The target is a protoglobin domain-containing protein from Pseudomonas, or possibly one domain of it: MKVTKDLTELLRRIRLDHEEIVERFRFLDWSAEDAERLGSAAQQMAPAQQAFIDHLYRHLAKFPTPSALLRVPEVTARLKHSQAEYYQRLWGGPYDDAYVNGRLRIGVIHQQVGLELKWYLGSYRLYLDDMLASVFDNSDQATLYSSLLKAVFFDMTLA

The starting design is an 83-residue minibinder: SSENASDEEVLRAALKFIAESKGSNPELKYILGMVFIAVDNGDPDEDYDALDKVSSMSDEEARDYAIKYLEKLIRRVERRERQ

Computed backbone of the complex, before any changes:
């Protein structure tokens, strides 16, 4: 039925289909070995999680637009939990379609609320700086760093 | 305590803030979007539509719309918790 096809196509406009996800990962040279490597480092990187989130929110507090969020503590607390879960998924996976579309939803909402790209991308730069500092205390650092870059760059393309 | 807030408590806190705010449409829209991230209501298209509608509103219209939308979400959460 034409209506059923149109509804299916409409639903896919906000989501990435599997083929698009695969293409983005392929261009980044992503493989199962990258996911395994990140997962192997996850426990070592876990202690840095709280400092990472604290640093982000300290930084947001310096700027009027991002800091407006901080005036609703219950919302802020939930967002910190979501960011902790993101940190855990970034290292531990899985990097499946549900993960990807969850990140897409967050990116779409940020765009719709008119958050300027500089705040959004600047936050990813903070994430990368803090994670890299922790990575360089790890053996096998070059390959772990490469795998982290692939995961972060994938997330950035969803913005 | 805020760390363990229920969905209803988060929505009511946002509602109170928006109702008491003299903030502009961009600020109200930003807070509403962050609420949508914080409390996943299961239908992202509904949230996208709401943000799109708010984008074309005056400050007063946006505030009234956001209050009504959050009240709707609270009622939805109350029904779920009653079940």
């Amino acid at each position: 039925m034409k209506v059923t096809k149109d509804l299916t196509e409409l639903l896919r406009r906000i989501r990435l289909d599997h083929e698009e996800i695969v293409e983005r990962f392929r261009f980044l040279d992503w493989s199962a070995e990258d996911a395994e490597r990140l997962g192997s480092a996850a426990q070592q990187m876990a202690p840095a999680q709280q400092a990472f989130i604290d640093h982000l929110y300290r930084h947001l507090a310096k700027f009027p637009t991002p800091s407006a969020l901080l005036r609703v503590p219950e919302v802020t607390a939930r967002l910190k939990h979501s960011q902790a879960e993101y940190y855990q998924r970034l290292w531990g996976g899985p990097y499946d379609d549900a993960y990807v579309n969850g990140r897409l939803r967050i990116g779409v909402i940020h765009q719709q609320v008119g958050l300027e790209l500089k705040w959004y991308l600047g936050s990813y730069r903070l994430y990368l700086d803090d994670m890299l500092a922790s990575v360089f205390d790890n053996s096998d650092q070059a390959t772990l760093y490469s795998s982290l870059l692939k995961a972060v760059f994938f997330d950035m393309t969803l913005a | 305590s805020s760390e363990n807030a229920s969905d209803e408590e988060v929505l009511r806190a946002a509602l109170k803030f928006i109702a008491e705010s003299k903030g502009s449409n961009p600020e109200l829209k930003y807070i509403l979007g962050m609420v949508f991230i914080a409390v996943d209501n299961g239908d992202p298209d509904e949230d996208y539509d709401a943000l799109d509608k708010v984008s074309s509103m005056s400050d007063e219209e946006a505030r009234d719309y956001a209050i009504k939308y959050l009240e709707k979400l609270i009622r939805r959460v109350e029904r779920r918790e009653r079940q």

The site is largely helical. The binder's first helix lies against target Arg71 to Arg78, its third against target Arg105 to Val113, and its second bridges these stretches, reaching target Leu69 and Leu79. All structures and binding outcomes described here are computed, not measured. Each design changes the best binder so far, called the template, and is compared with it.

## Design 1: Tyr30Leu/Gly33Val

In the binder's second helix, Tyr30 rests on target Ala68 and Leu69, while Gly33 grazes target Ile109 and Val113. Predicted affinity decreases sharply, and the starting design remains the template. Leu30 shifts toward target Thr65 and Pro66, Val33 presses on glycine's former neighbors, and binder Ala38 loses target Leu79. Valine may wedge the surfaces apart, although its effect is not isolated.

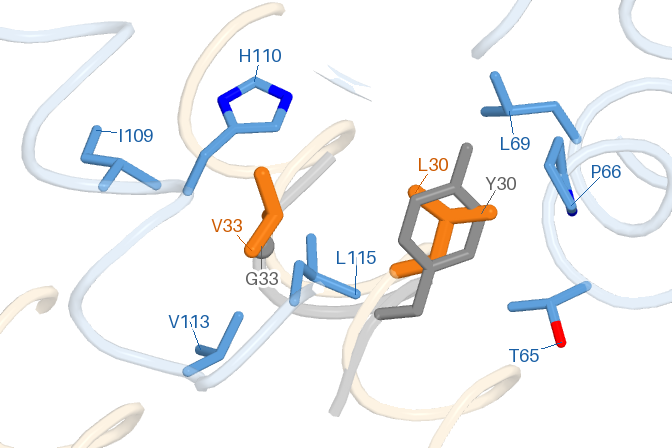
Tyr30Leu/Gly33Val near target Leu69, Ile109 and Val113, with old side chains gray, new ones orange and target residues blue. Throughout, dashed lines are the polar contacts of just the one model drawn; only those that persist from model to model count as bonds in the text.

## Design 2: Asp7Glu/Lys29Tyr/Tyr30Phe

Binder Asp7 forms a salt bridge with target Arg78, Lys29 touches target Val113, and Tyr30 meets target Ala68 and Leu69. Predicted affinity is essentially unchanged, so the template stays. Glu7 preserves the bridge, Tyr29 hydrogen-bonds to the target's Gln112 backbone, and Phe30 covers target Thr65, Pro66 and Leu69. Gains and losses may cancel.

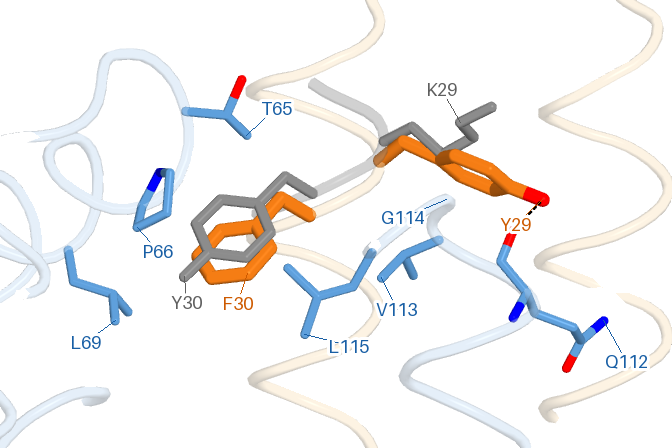
Lys29Tyr/Tyr30Phe beside target Pro66, Leu69, Gln112 and Val113.

## Design 3: Ala38Gln/Tyr48Ile

Binder Ala38 sits against target Arg78 and Leu79. Tyr48, in the third helix, spans target Ile14, Arg105, Val108, Ile109 and Gln112. The pair decreases predicted affinity and is dropped. Gln38 adds hydrogen bonds to the target backbone, but Ile48 reaches only target Val108 and Gln112. Losing the broad aromatic ring plausibly outweighs the new bonds.

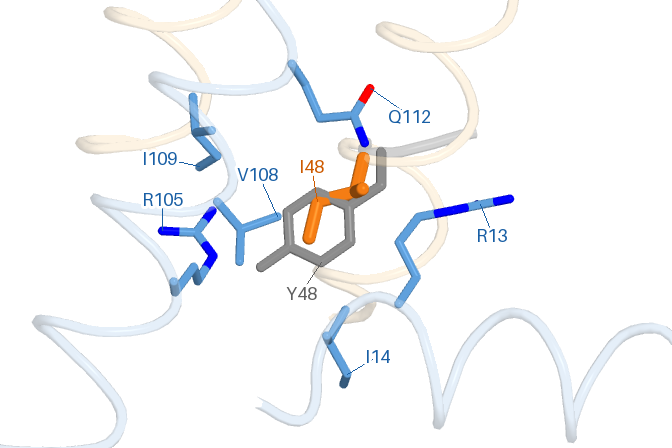
Tyr48Ile near target Arg105, Val108, Ile109 and Gln112.

## Design 4: Glu27His/Ile37Leu

Both positions lie in the binder's second helix, where Glu27 pairs with target Arg71 and Ile37 contacts target Leu79, Ile106 and Ile109. Predicted affinity increases, making this the new template. His27 trades the salt bridge for contact with target Ala68, and Leu37 keeps both isoleucines. Binder Asp47 and Tyr48 gain polar interactions with target Arg105. Leucine favors helices and may seat this one better, but either change could be responsible.

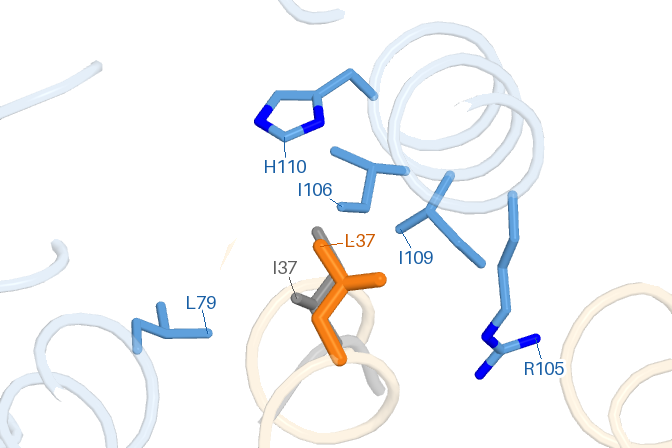
Ile37Leu among target Leu79, Arg105, Ile106 and Ile109.

## Design 5: His27Glu/Tyr30Phe

Binder His27 touches target Ala68, and Tyr30 now lies on target Leu69 and Leu115. Predicted affinity decreases, and design 4 stays. Glu27 recovers its bridge to target Arg71, while Phe30 exchanges both leucines for target Val113. The charge pair apparently cannot make up for the lost packing.

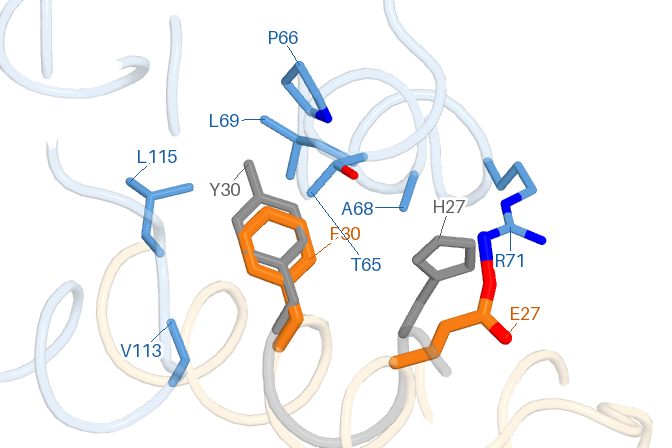
His27Glu/Tyr30Phe near target Ala68, Leu69, Arg71 and Val113.

## Design 6: Glu3Gln/Leu37Ala

Glu3, in the binder's opening loop, skims target Ala77, whereas Leu37 fits against target Ile106 and Ile109. The result is a decrease in predicted affinity, and neither change is kept. Gln3 has no lasting contact, and Ala37 scarcely reaches the isoleucines. A methyl group probably leaves this hydrophobic space underfilled.

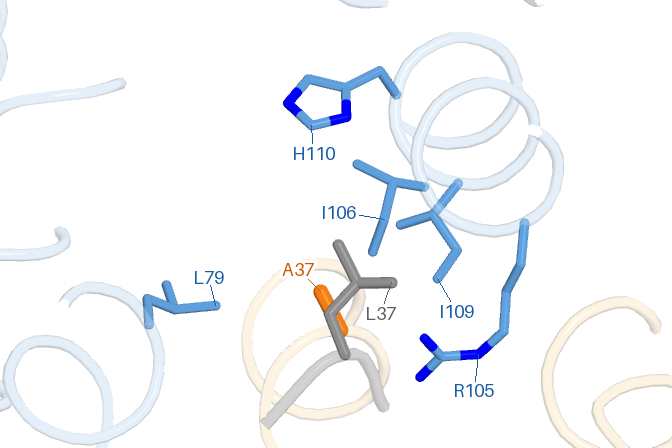
Leu37Ala facing target Leu79, Ile106 and Ile109.

## Design 7: Tyr30Phe/Asp45Gly/Asp49Pro

Binder Tyr30 contacts target Leu69 and Leu115. In the third helix, Asp45 forms salt bridges with target Arg12 and Arg15, and Asp49 brushes target Thr4 and Thr8. Predicted affinity decreases, leaving the template in place. Phe30 loses target Leu115, Gly45 loses its bridges, and several polar interactions with target Arg105 disappear. Glycine and proline may also destabilize the helix.

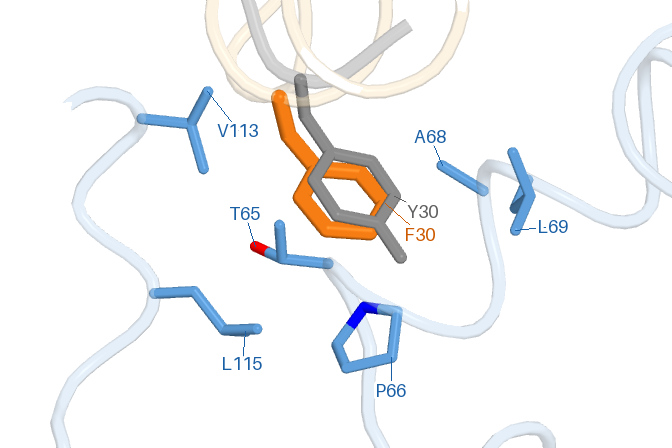
Tyr30Phe near target Thr65, Pro66, Leu69 and Leu115.

## Design 8: Glu9Arg/Ala13Ser/Leu51Gln

In the binder's first helix, Glu9 grazes target Glu74 and Ala13 rests on it. Leu51, in the third, covers target Ile109, Gln112 and Val113. Together the changes decrease predicted affinity and are discarded. Arg9 stays peripheral and Ser13 hydrogen-bonds to target Glu74, but Gln51 loses target Ile109. A polar amide likely suits this greasy patch poorly.

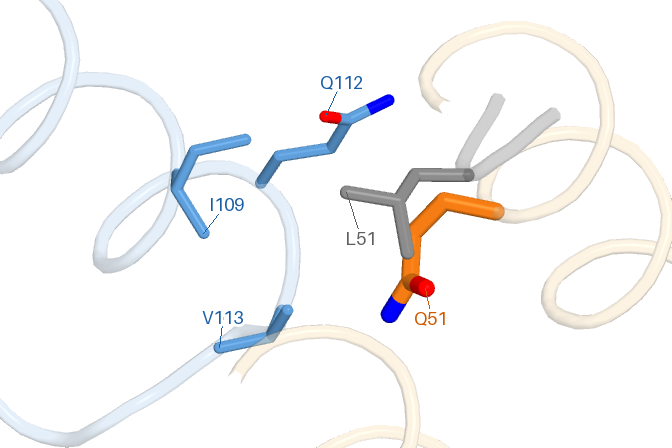
Leu51Gln beside target Ile109, Gln112 and Val113.

## Design 9: Tyr30Ile/Val35Leu

Binder Tyr30 lies on target Leu69 and Leu115, and Val35 only just reaches target Val75. Predicted affinity holds steady, as does the template. Ile30 keeps both leucines and adds target Ala68 and Val113, while Leu35 settles on target Val75. Binder Met34 and Leu51 lose contacts, perhaps offsetting the gains. An aromatic ring at position 30 seems dispensable in this setting.

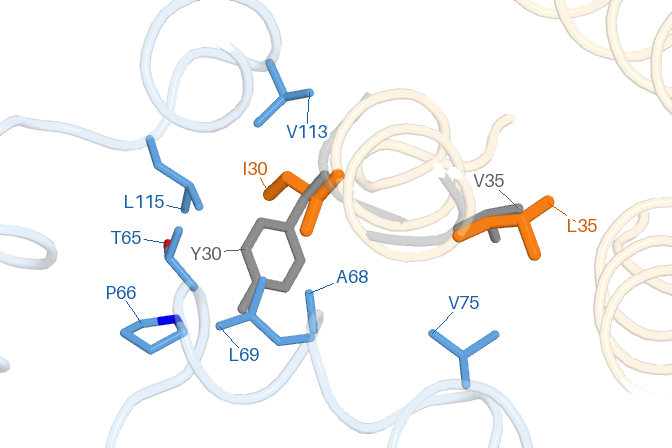
Tyr30Ile/Val35Leu near target Leu69, Val75, Val113 and Leu115.

## Design 10: Ala38Leu/Leu51Ser/Asp52Leu

Binder Ala38 abuts target Arg78 and Leu79, Leu51 covers target Ile109, Gln112 and Val113, and Asp52 skims target Thr4, Leu7 and Gln112. A large decrease in predicted affinity follows, and the changes are dropped. Leu38 adds target Val75, Ser51 retains only target Gln112, and Leu52 finds no steady partner. Uncovering the hydrophobic patch at binder position 51 is a likely cost, and leucine may crowd position 38.

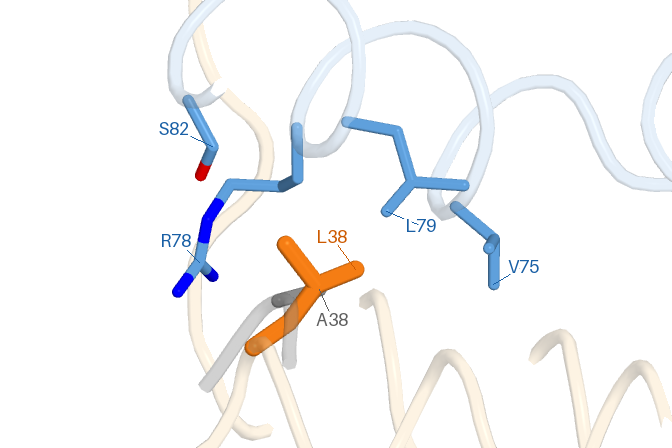
Ala38Leu against target Val75, Arg78 and Leu79.

## Design 11: Ser6Tyr/Asp7Leu/Leu51Trp

Binder Ser6 brushes target Arg78, Asp7 forms a salt bridge with it, and Leu51 occupies the patch around target Ile109. Predicted affinity decreases steeply, so design 4 remains. Tyr6 and Trp51 hydrogen-bond to the target backbone, but Leu7 cannot pair with the arginine, and Trp51 loses target Ile109. Binder Glu3 picks up the bridge, yet the opening loop slips off target Glu74. Both the lost charge and tryptophan's bulk may contribute.

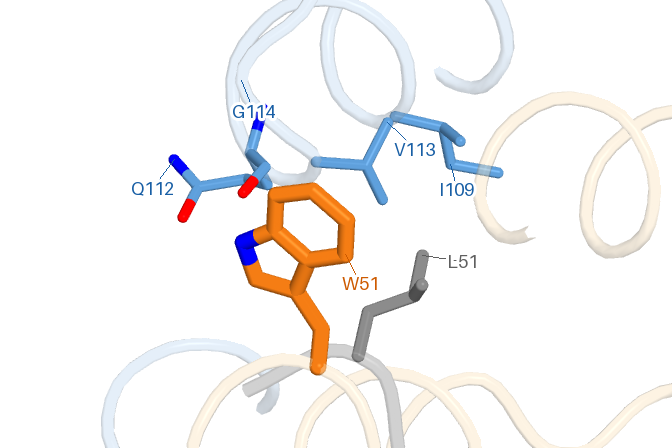
Leu51Trp beside target Ile109, Gln112 and Val113.

## Design 12: Ser6Thr/Asp52Thr

Binder Ser6 lightly touches target Arg78, as Asp52 does target Thr4, Leu7 and Gln112. Predicted affinity shows no clear shift, and the template is retained. Thr52 hydrogen-bonds to target Gln112, while Thr6 stays marginal. A bond at the rim may gain little because water competes for it.

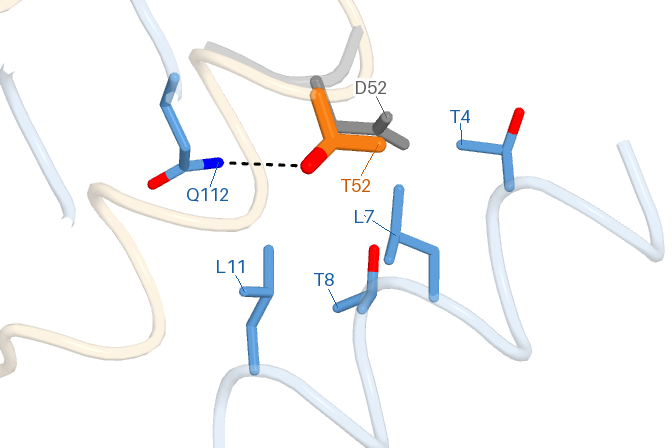
Asp52Thr near target Thr4, Leu7 and Gln112.

## Design 13: Glu8Ser/Val35Thr/Pro44Phe

Binder Glu8 has no steady target contact, Val35 grazes target Val75, and Pro44, early in the third helix, skims target Arg15 and Arg105. Predicted affinity increases, and this design becomes the template. Phe44 lies across target Arg105, Val108 and Ile109, while Ser8 and Thr35 engage no more than their predecessors. Binder Tyr48 gains a hydrogen bond to target Gln112, although Asp45 and Asp47 lose salt bridges. The ring's burial of nonpolar surface is the likeliest explanation, but it is not tested alone.

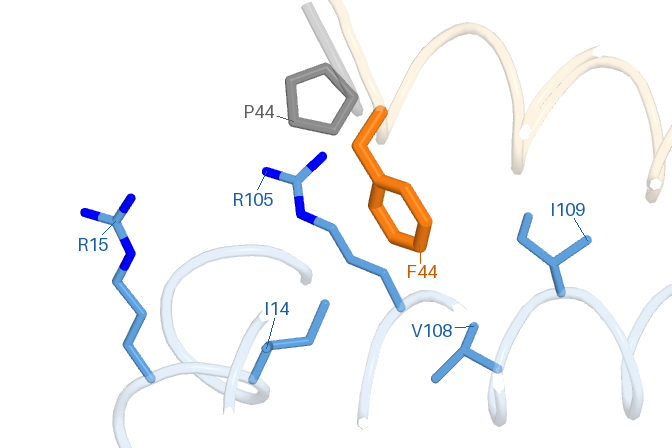
Pro44Phe against target Arg105, Val108 and Ile109.

## Design 14: Ala5Leu/Tyr30Phe

Binder Ala5 touches target Glu74 and hydrogen-bonds through the backbone to target Arg78. Tyr30 now covers target Thr65, Pro66, Leu69 and Leu115. Predicted affinity decreases, and design 13 stays. Leu5 keeps alanine's contacts, but binder Ser2 leaves target Pro73 and Glu74, and Phe30 loses target Thr65. Leucine may displace the loop, or tyrosine's hydroxyl may help position the ring.

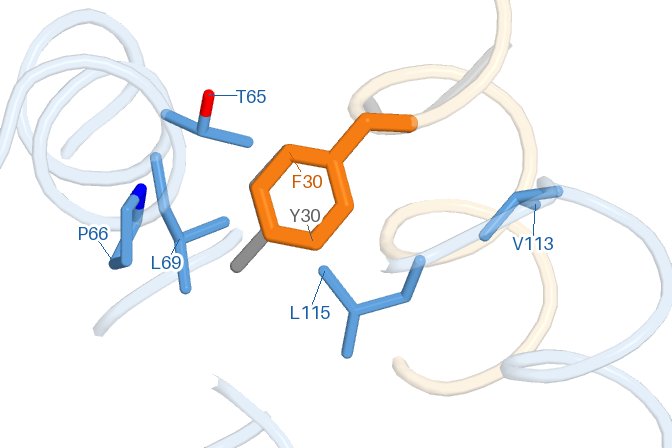
Tyr30Phe beside target Thr65, Pro66, Leu69 and Leu115.

## Design 15: Ala5Leu/Gly23Leu/Tyr30Phe

The previous pair, at binder residues facing target Glu74 and Leu69, is joined by a change at Gly23, a loop residue without steady target contact. This combination decreases predicted affinity and is set aside. Leu23 finds no partner, Phe30 only skims the target, and binder Ser2 and Val10 lose target Glu74. The same loosening probably operates, with no rescue from Leu23.

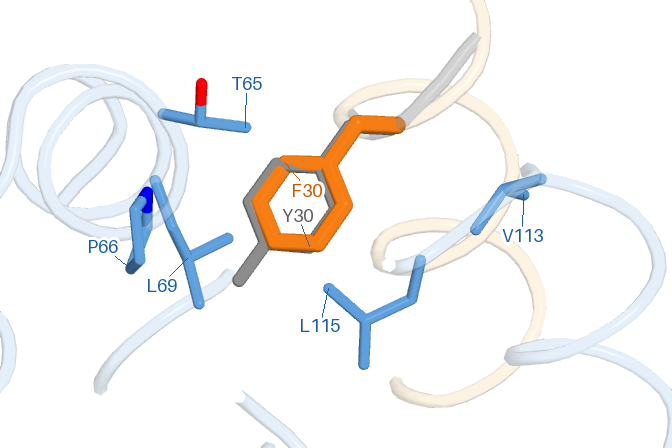
Tyr30Phe near target Pro66, Leu69, Val113 and Leu115.

## Design 16: Ala13Gly/Phe17Met/Met34Phe

Binder Ala13 touches target Glu74, Phe17 lies on target Arg71 and Val72, and Met34 reaches target Leu69, Leu79 and His110. Predicted affinity decreases, and the changes are not kept. Gly13 barely meets the target, while Met17 and Phe34 keep the same partners. Binder Ile31 loses target Ala68 and Leu69, suggesting that a rigid ring at position 34 disturbs its neighbors. Glycine may also weaken the first helix.

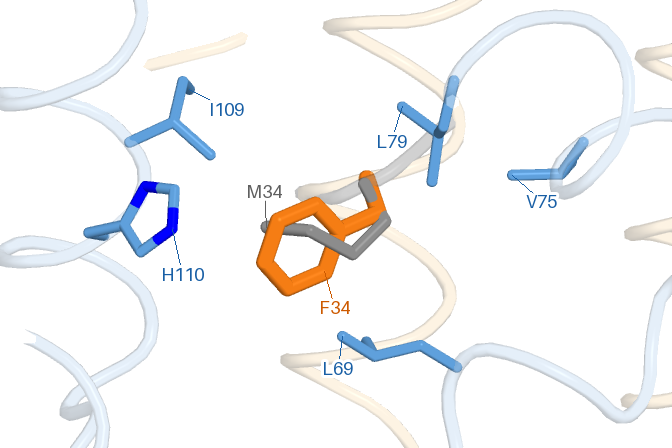
Met34Phe among target Leu69, Leu79 and His110.

## What the predictions favor

Design 13 is the best overall. It carries Glu8Ser/Glu27His/Val35Thr/Ile37Leu/Pro44Phe, with a confidently modelled interface and a large increase in predicted affinity over the start.

Its sequence is: SSENASDSEVLRAALKFIAESKGSNPHLKYILGMTFLAVDNGDFDEDYDALDKVSSMSDEEARDYAIKYLEKLIRRVERRERQ

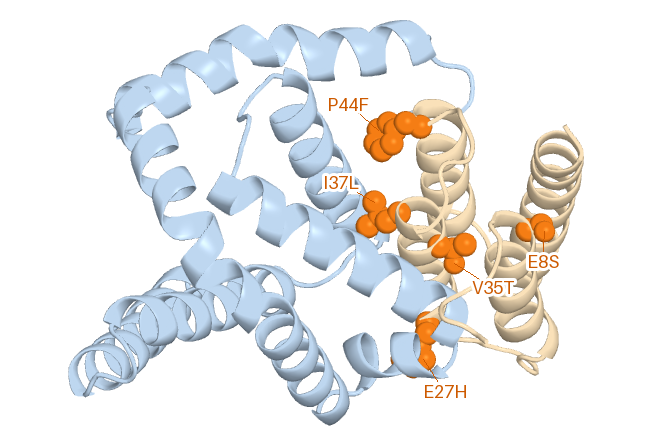
The final complex, with the target pale blue, the binder pale orange and side chains that differ from the start as orange spheres.

Because the changes come in groups, preferences at single positions are inferences. The predictions favor close hydrophobic coverage around target Ile109, supplied by binder Leu37 and Leu51 and by aromatic rings at positions 44 and 48. Around target Ala68, Leu69 and Leu79, they favor histidine at binder position 27, tyrosine or isoleucine at 30, and flexible methionine at 34. Along target Glu74 to Arg78, they favor binder Val10, an acidic residue at 7, and small alanines at 5, 13 and 38.

They argue against shrinking binder residues 37 and 48, enlarging 33 and 38, placing polar or oversized side chains at 51, and introducing glycine or proline within helices. Phenylalanine at 30 never accompanies a predicted gain. Extra hydrogen bonds and salt bridges appear to be a poor trade for well-fitted nonpolar packing.